Side-chain swaps in an antibody Fv designed against a sigma-70 region 4 protein

The target is an RNA polymerase sigma-70 region 4 domain-containing protein from Actinomycetes.

Target sequence: MRLAETLDRIDIYRARYGQAREYMAWFLPAWQLLTDDDRFVLEAFFLGDGTQDEAVQRVCDHFYVERASAYQKKSRALARLTSALYGRL

Starting Fv, numbered sequentially along each chain: VH: EVQLVQSGAEVKKPGSSVKVSCKASGYTFNKYDISWVRQAPGQGLEWMGEIILSYGTAYYAQKFQGRVTITADESTSTAYMELSSLRSEDTAVYYCARVRGIWSDGMSYWGQGTLVTVSS VL: NFMLTQPHSVSESPGKTVTISCTRSSGNIYYSLFQWYQQRPGSAPTTVIYRTFSRASGVPDRFSGSIDSSSNSASLTISGLKTEDEADYYCQSYDVQHDVIVFGGGTKLTVL

Here is the predicted structure of the unmutated complex.
Amino acid sequence: MRLAETLDRIDIYRARYGQAREYMAWFLPAWQLLTDDDRFVLEAFFLGDGTQDEAVQRVCDHFYVERASAYQKKSRALARLTSALYGRL
Amino acid sequence: EVQLVQSGAEVKKPGSSVKVSCKASGYTFNKYDISWVRQAPGQGLEWMGEIILSYGTAYYAQKFQGRVTITADESTSTAYMELSSLRSEDTAVYYCARVRGIWSDGMSYWGQGTLVTVSS
Amino acid sequence: NFMLTQPHSVSESPGKTVTISCTRSSGNIYYSLFQWYQQRPGSAPTTVIYRTFSRASGVPDRFSGSIDSSSNSASLTISGLKTEDEADYYCQSYDVQHDVIVFGGGTKLTVL
Repeated sequence: MRLAETLDRIDIYRARYGQAREYMAWFLPAWQLLTDDDRFVLEAFFLGDGTQDEAVQRVCDHFYVERASAYQKKSRALARLTSALYGRL
Repeated sequence: EVQLVQSGAEVKKPGSSVKVSCKASGYTFNKYDISWVRQAPGQGLEWMGEIILSYGTAYYAQKFQGRVTITADESTSTAYMELSSLRSEDTAVYYCARVRGIWSDGMSYWGQGTLVTVSS
Repeated sequence: NFMLTQPHSVSESPGKTVTISCTRSSGNIYYSLFQWYQQRPGSAPTTVIYRTFSRASGVPDRFSGSIDSSSNSASLTISGLKTEDEADYYCQSYDVQHDVIVFGGGTKLTVL
């Protein structure tokens, strides 16, 4: 399952369904292990209301980097979250 | 700009009801939820309930179950909280707040508050 | 059914650092996200921290959130304390099991 789909399911199931509790129990320990920089990047790309262009610009402005570097930060943050969720099973 | 504008202060007698309005602007109304929180003088914040606008379902804190009704009118982008069988301990400032869900941004925007005074 | 316990008051001098705790009474804190609200007298609350770690827009970086599993607590830390930080601070989380929002009792921060 892609990270974006996982985050969407958590919002859909938010507090009102037992399935949201199961996703939160699996997801949150991994989220808590990330750095502030990784969480910022993932929040910008996956949790904001704006377009992808707005998300990438927010990351560029925050880190003083160009768009290619912002997309690299997205990929690395996603890989680290995926590793925390799945990689030591 | 996101705004939540509430109805004005009210003075009520014990046993009556009050209905507070919360008009939202600056965003897509049914994409977010509206939570209601009250604060008695000198006391902390107390959650009363919320309405999930995408589903049209309201949820209430157990303390208020049976006395509170939370509704919304999408055509006017306005949420309502009605509290019945008022008592003096219901004297408080009542706030509405926008919520996206447990994962999103919590109560990121608050109304200005509505003072409800219950006195005999 | 968990409760969030905050100290009733804390105080510290300008320029110093203060930490306000928010202790969850039961269950593993890793299963909770926390928001922190600031309320000045006569005003509506405003968000300072959401999703445990993230600063709301316009909030200075001297405000930060953290979590400590050994004490089952979330914390709000304010460094470089200013007199304008004097306010009441509330933590808030979701009780996913019971479908309710839970507030802490609030902490009065005094800047002396």

All structures and outcomes here are computed predictions, with no experiment behind them.

The first mutant swaps Y to K at heavy position 55, where the tyrosine only grazes target I12. Bearing this swap, the binder is predicted to bind with about unchanged strength. The lysine finds no lasting partner, and heavy I102 loses its contact with target R14. The tyrosine probably contributes little. The starting design remains the reference, the best design so far, on which each new mutant is built.

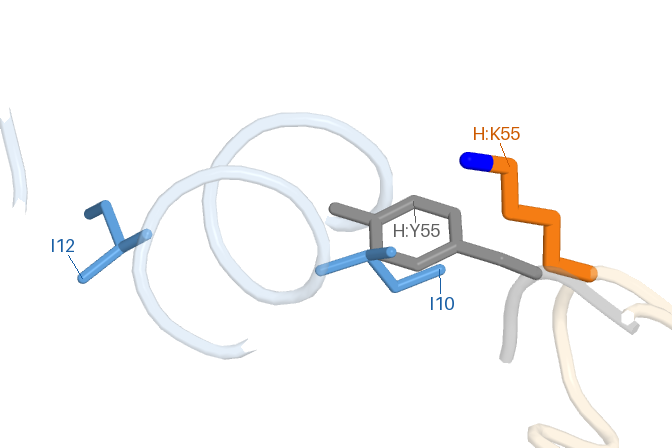
Y to K at heavy position 55 near target I10 and I12, with the old side chain gray, the new one orange and target residues blue. These views use one predicted model apiece and draw its polar contacts as dashes; only those that persist from model to model count as bonds in the text.

The next mutant combines Y to F at heavy position 55, R to Y at heavy 100, L to V at light 33 and R to S at light 51. Heavy Y55 grazes target I12, while heavy R100 hydrogen-bonds to the target's L47 backbone and forms a salt bridge with its D49. Light L33 rests against target M24 and L28, and light R51 lies against target L47 and pairs with E43. This variant seems, in the model, to bind less strongly than the reference. No reliable pose emerges, though removing two salt bridges is a plausible cause.

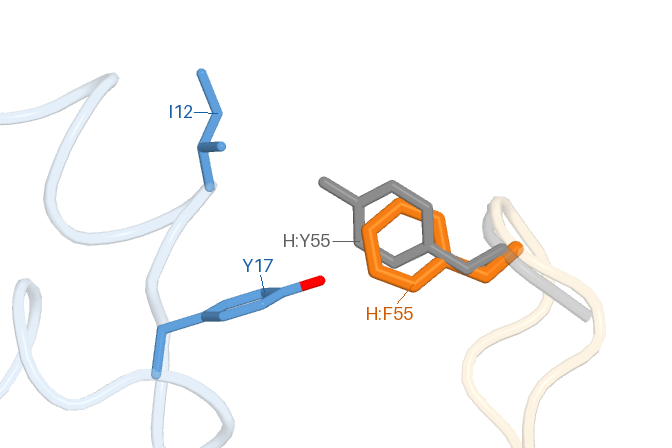
Y to F at heavy position 55, overlaid on the earlier pose near target I12 and Y17.

Y to K at heavy position 55 now joins I to L at heavy 102, L to F at light 33 and F to L at light 53. In that order, the old residues touch target I12 (faintly), R14 and M24, M24 and L28, and Q32 and R39. Predicted affinity improves, and this mutant becomes the reference. Light F33 adds target F27, light L53 adds W31, and light Y30 gains contacts with A25 and L28, including a backbone hydrogen bond to A25. Heavy K55 stays free, heavy L102 only brushes target R14, and heavy W103 leaves W31. Better hydrophobic packing by the light chain may explain the gain, but no swap can be credited alone.

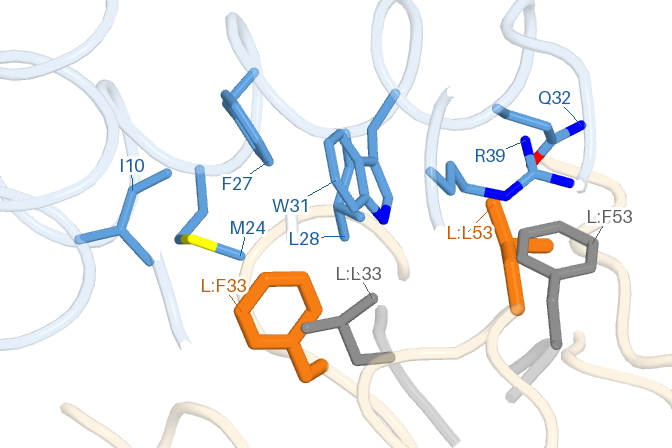
F to L at light position 53 and L to F at light 33, with target M24, F27, L28, W31, Q32 and R39.

Another mutant takes Y to D at heavy position 59, W to F at heavy 103 and S to N at light 54. Heavy Y59 has no stable contact, heavy W103 sits against target I10 and D11, and light S54 hydrogen-bonds to target E43. If these swaps were made, binding would be expected to suffer badly. The model cannot place the binder with confidence. Shrinking the tryptophan may cost packing, and asparagine may fit poorly beside target E43.

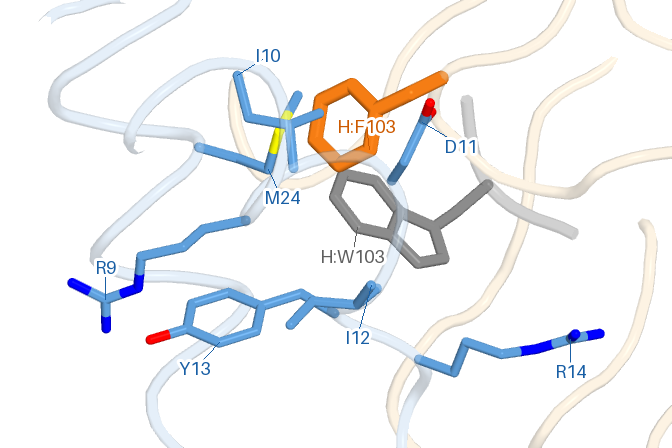
W to F at heavy position 103, overlaid on the earlier pose near target I10, D11 and R14.

Next comes Y to W at light position 31, where the tyrosine lies against target R21 and A25. On this prediction, the swap would make binding little different, so the reference stands. Tryptophan keeps the R21 contact but loses A25, suggesting that its larger ring finds nothing more to cover.

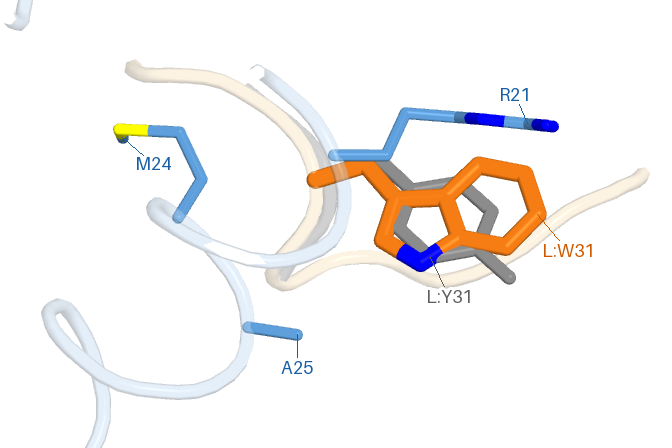
Y to W at light position 31, beside target R21, M24 and A25.

One residue earlier, the swap is Y to I at light position 30. This tyrosine touches target A25, L28 and P29, and its backbone hydrogen-bonds to that of A25. Bearing isoleucine, the binder is predicted to bind less strongly. Of those interactions only the packing against A25 survives, and a new salt bridge from heavy K31 to target D49 does not compensate. A short, branched side chain probably cannot span the helix surface as the ring does.

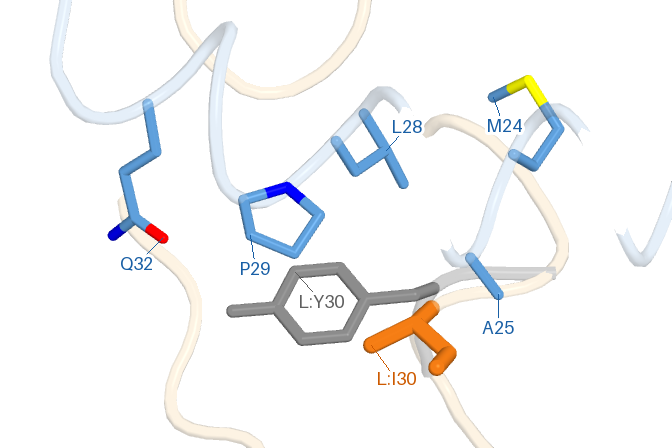
Y to I at light position 30, beside target A25, L28 and P29.

The following mutant carries L to I at heavy position 102, F to W at light 33 and Y to F at light 50. Heavy L102 brushes target R14, light F33 contacts target M24, F27 and L28, and light Y50, in the framework, touches and hydrogen-bonds to target E43. This variant appears in the prediction to bind more strongly than the reference, and replaces it. Light W33 keeps its predecessor's partners and also reaches target W31. Heavy I102 makes no lasting contact, and light F50 gives up the hydrogen bond. The larger ring at light 33 is thus the likeliest contributor, although it is not tested alone.

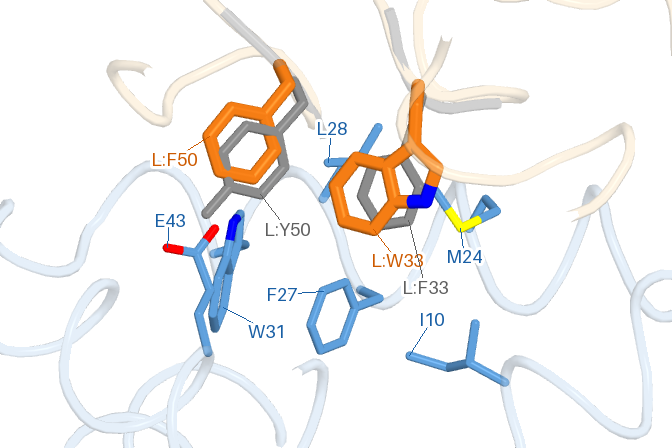
F to W at light position 33 and Y to F at light 50, with target M24, F27, L28, W31 and E43.

Now S to I at heavy position 54 accompanies three light-chain swaps: Y to N at 31, S to K at 54 and Q to I at 97. Heavy S54 has no regular partner. Light Y31 touches target R21 and A25, light S54 hydrogen-bonds to E43, and light Q97 meets Y17. For this variant, computed affinity declines sharply. The pose is uncertain, so blaming the lost ring or the lost serine hydroxyl is conjecture.

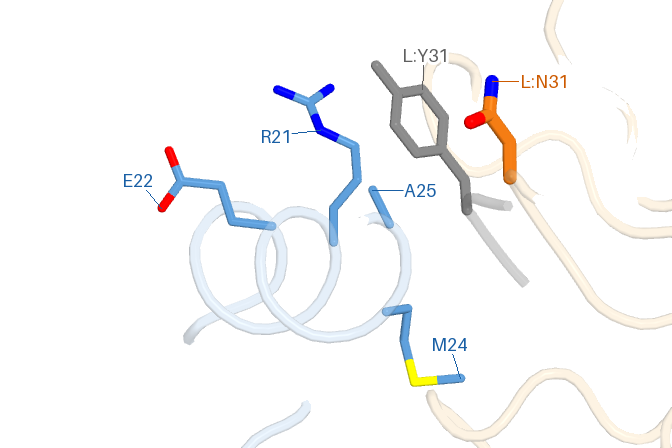
Y to N at light position 31, near target R21, E22 and A25.

The next set is R to G at heavy position 100, S to T at heavy 104, Y to Q at light 30 and T to K at light 52. Heavy R100 holds target L47 and D49, and light Y30 covers target A25, L28 and P29. Heavy S104 makes no stable contact, and light T52 skims target L28. With these swaps, binding would probably be severely compromised, according to the model. No dependable pose results, but replacing two well-connected residues, heavy R100 and light Y30, could account for the drop.

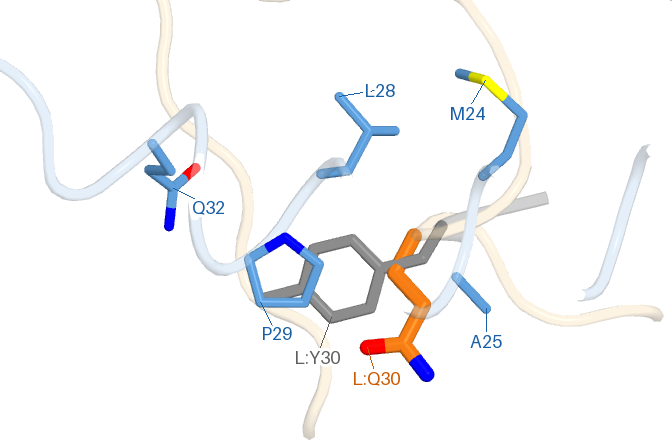
Y to Q at light position 30, overlaid on the earlier pose near target A25, L28 and P29.

Another mutant brings together R to Y at heavy position 100, R to K at light 51 and L to F at light 53. The arginines pair with target D49 and E43 respectively, and both touch L47, while the leucine lies against target W31, Q32 and R39. On this prediction, the swaps would make binding much weaker. The new contacts cannot be read reliably. Tyrosine removes a charge, and lysine, though positive, may not reproduce arginine's hydrogen-bond geometry.

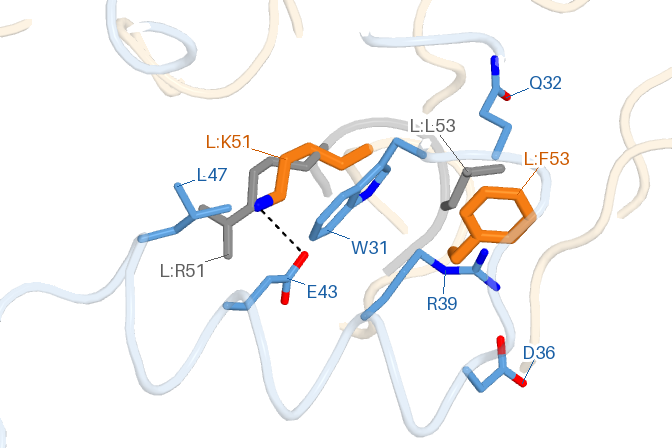
L to F at light position 53 and R to K at light 51, with target W31, Q32, R39, E43 and L47.

The light chain next receives Y to L at position 30, Y to N at 31 and T to S at 52. On the target, the first tyrosine covers A25, L28 and P29, the second covers R21 and A25, and the threonine skims L28. Bearing these swaps, the binder is expected to bind less strongly. The pose shifts: light L30 keeps only target L28, light N31 only R21, and light S52 nothing steady, while light L53 leaves target W31. Heavy I102 gains target M24 and light V96 gains R21, apparently too little to replace two aromatic rings.

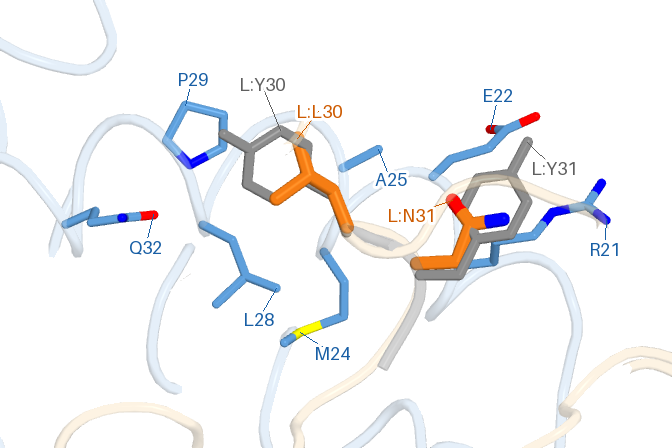
Y to L at light position 30 and Y to N at light 31, with target R21, A25, L28 and P29.

A single swap follows, L to Q at light position 53, where leucine contacts target W31, Q32 and R39. This variant seems, as modelled, to bind far less strongly than the reference. Glutamine retains Q32 and R39 but loses W31. Light Y30 also loses its backbone bond to target A25, and light V96 trades target Y17 for R21. A polar amide is probably a poor substitute for a nonpolar side chain beside the target's tryptophan.

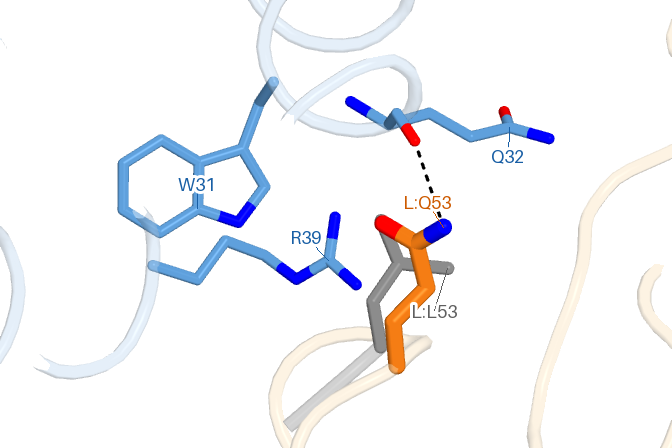
L to Q at light position 53, beside target W31, Q32 and R39.

The next mutant has R to K at heavy position 100, S to N at heavy 104, W to Y at light 33 and F to L at light 50. Heavy R100 bonds to target L47 and D49, and heavy S104 is unengaged. Light W33 spans target M24, F27, L28 and W31, and light F50 grazes E43. Predicted affinity declines. Heavy K100 only brushes the arginine's partners, light Y33 misses target W31, and the other two new residues make no lasting contact. These losses seem to outweigh a new hydrogen bond from light Q97 to target Y17.

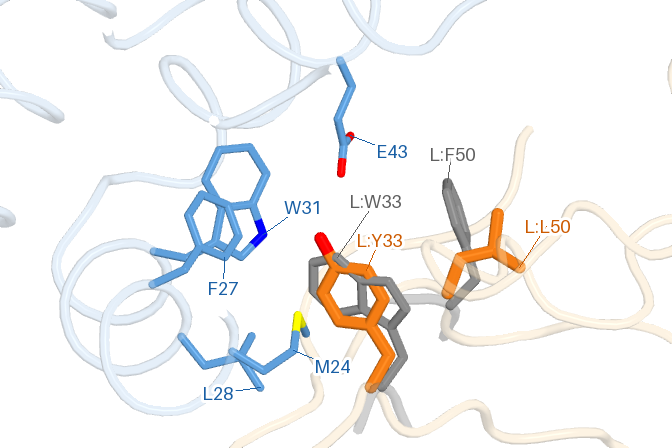
W to Y at light position 33 and F to L at light 50, with target M24, F27, L28, W31 and E43.

Four light-chain swaps then come together: Y to L at position 30, Y to N at 31, W to M at 33 and F to Y at 50. The first three old residues line the target helix from R21 to W31, and the fourth grazes E43. If these were made, binding would be expected to weaken greatly. There is no trustworthy pose to inspect, but stripping three rings from one loop plausibly removes much of its packing.

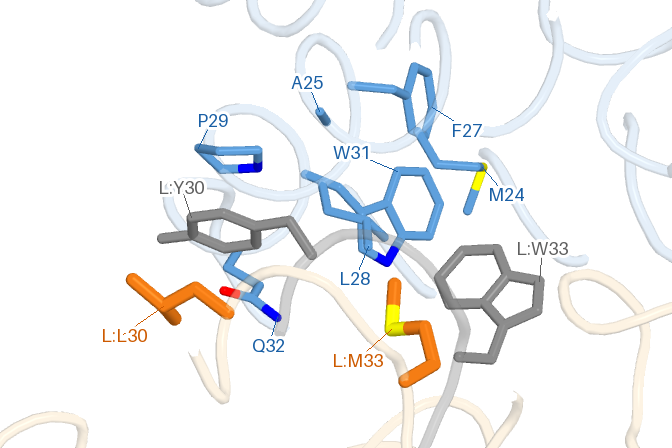
W to M at light position 33 and Y to L at light 30, with target M24, A25, F27, L28, P29 and W31.

Next is L to T at light position 53, again replacing the leucine against target W31, Q32 and R39. On this prediction, the swap would make binding weaker. Threonine hydrogen-bonds to R39 but gives up the leucine's packing. Light Y30 also loses packing against target A25, and light I67 loses a backbone hydrogen bond to target Q32. The new polar bond apparently cannot repay the lost surface contact.

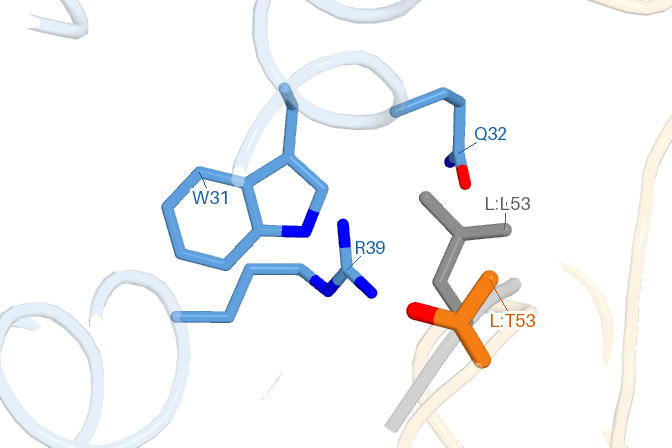
L to T at light position 53, beside target W31, Q32 and R39.

Another mutant pairs R to N at heavy position 100 with light-chain swaps of S to I at 54, R to G at 55 and V to L at 96. Heavy R100 holds target L47 and D49, light S54 hydrogen-bonds to E43, light R55 forms a salt bridge with D36, and light V96 touches Y17. Bearing these swaps, the binder is predicted to bind far less strongly. Its placement is unresolved, though losing partners for three acidic target residues is a likely reason.

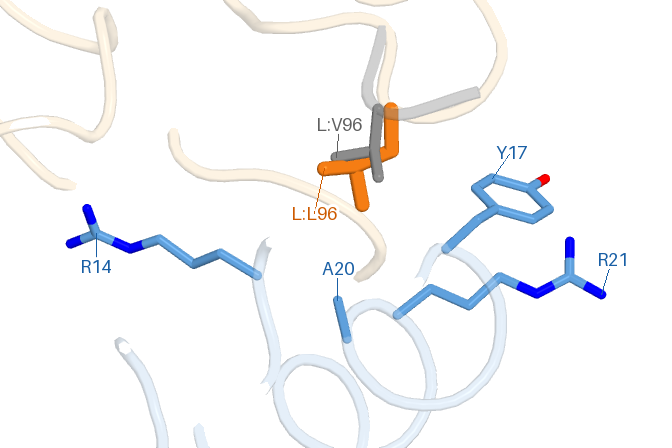
V to L at light position 96, overlaid on the earlier pose near target R14, Y17 and R21.

The next swap is L to W at light position 53, where the reference leucine meets target W31, Q32 and R39. This variant appears in the model to bind far more strongly, and becomes the reference. Tryptophan keeps the same partners, while light Y30 gains packing and a hydrogen bond with target Q32. The broad indole probably covers this patch more fully, preserving the contact with target W31 that glutamine and threonine lose.

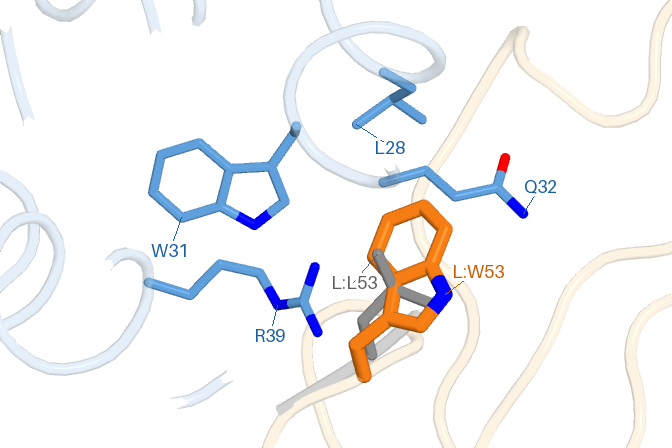
L to W at light position 53, beside target L28, W31, Q32 and R39.

This mutant is the best design overall, predicted to bind far more strongly than the start. It carries Y to K at heavy position 55 and, in the light chain, L to W at 33, Y to F at 50 and F to W at 53.

Final sequence: VH: EVQLVQSGAEVKKPGSSVKVSCKASGYTFNKYDISWVRQAPGQGLEWMGEIILSKGTAYYAQKFQGRVTITADESTSTAYMELSSLRSEDTAVYYCARVRGIWSDGMSYWGQGTLVTVSS VL: NFMLTQPHSVSESPGKTVTISCTRSSGNIYYSWFQWYQQRPGSAPTTVIFRTWSRASGVPDRFSGSIDSSSNSASLTISGLKTEDEADYYCQSYDVQHDVIVFGGGTKLTVL

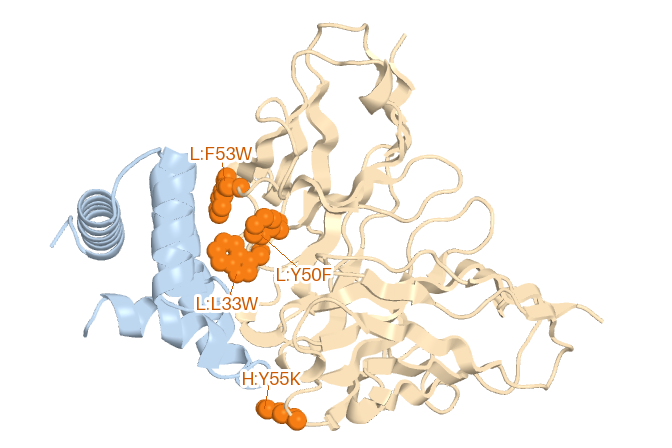
The whole final complex, with the target pale blue, the binder pale orange and side chains that differ from the start as orange spheres.

For this target, the predictions favor broad aromatic side chains over the hydrophobic patch formed by its M24, F27, L28 and W31 and the surface beside it. Single swaps support tryptophan at light 53 and tyrosine at light 30, while support for tryptophan at light 33 comes only from combined swaps. Light 31 accepts tyrosine or tryptophan, and heavy 55 accepts tyrosine or lysine.

Around that core, the predictions favor keeping heavy W103 against target I10, D11 and L47, heavy R100 at the target's L47 backbone, light R51 and S54 at target E43, and light R55 at target D36, although none is tested alone. They disfavor glutamine or threonine at light 53, loss of the ring at light 30, and combinations that remove several partners of the target's acidic residues.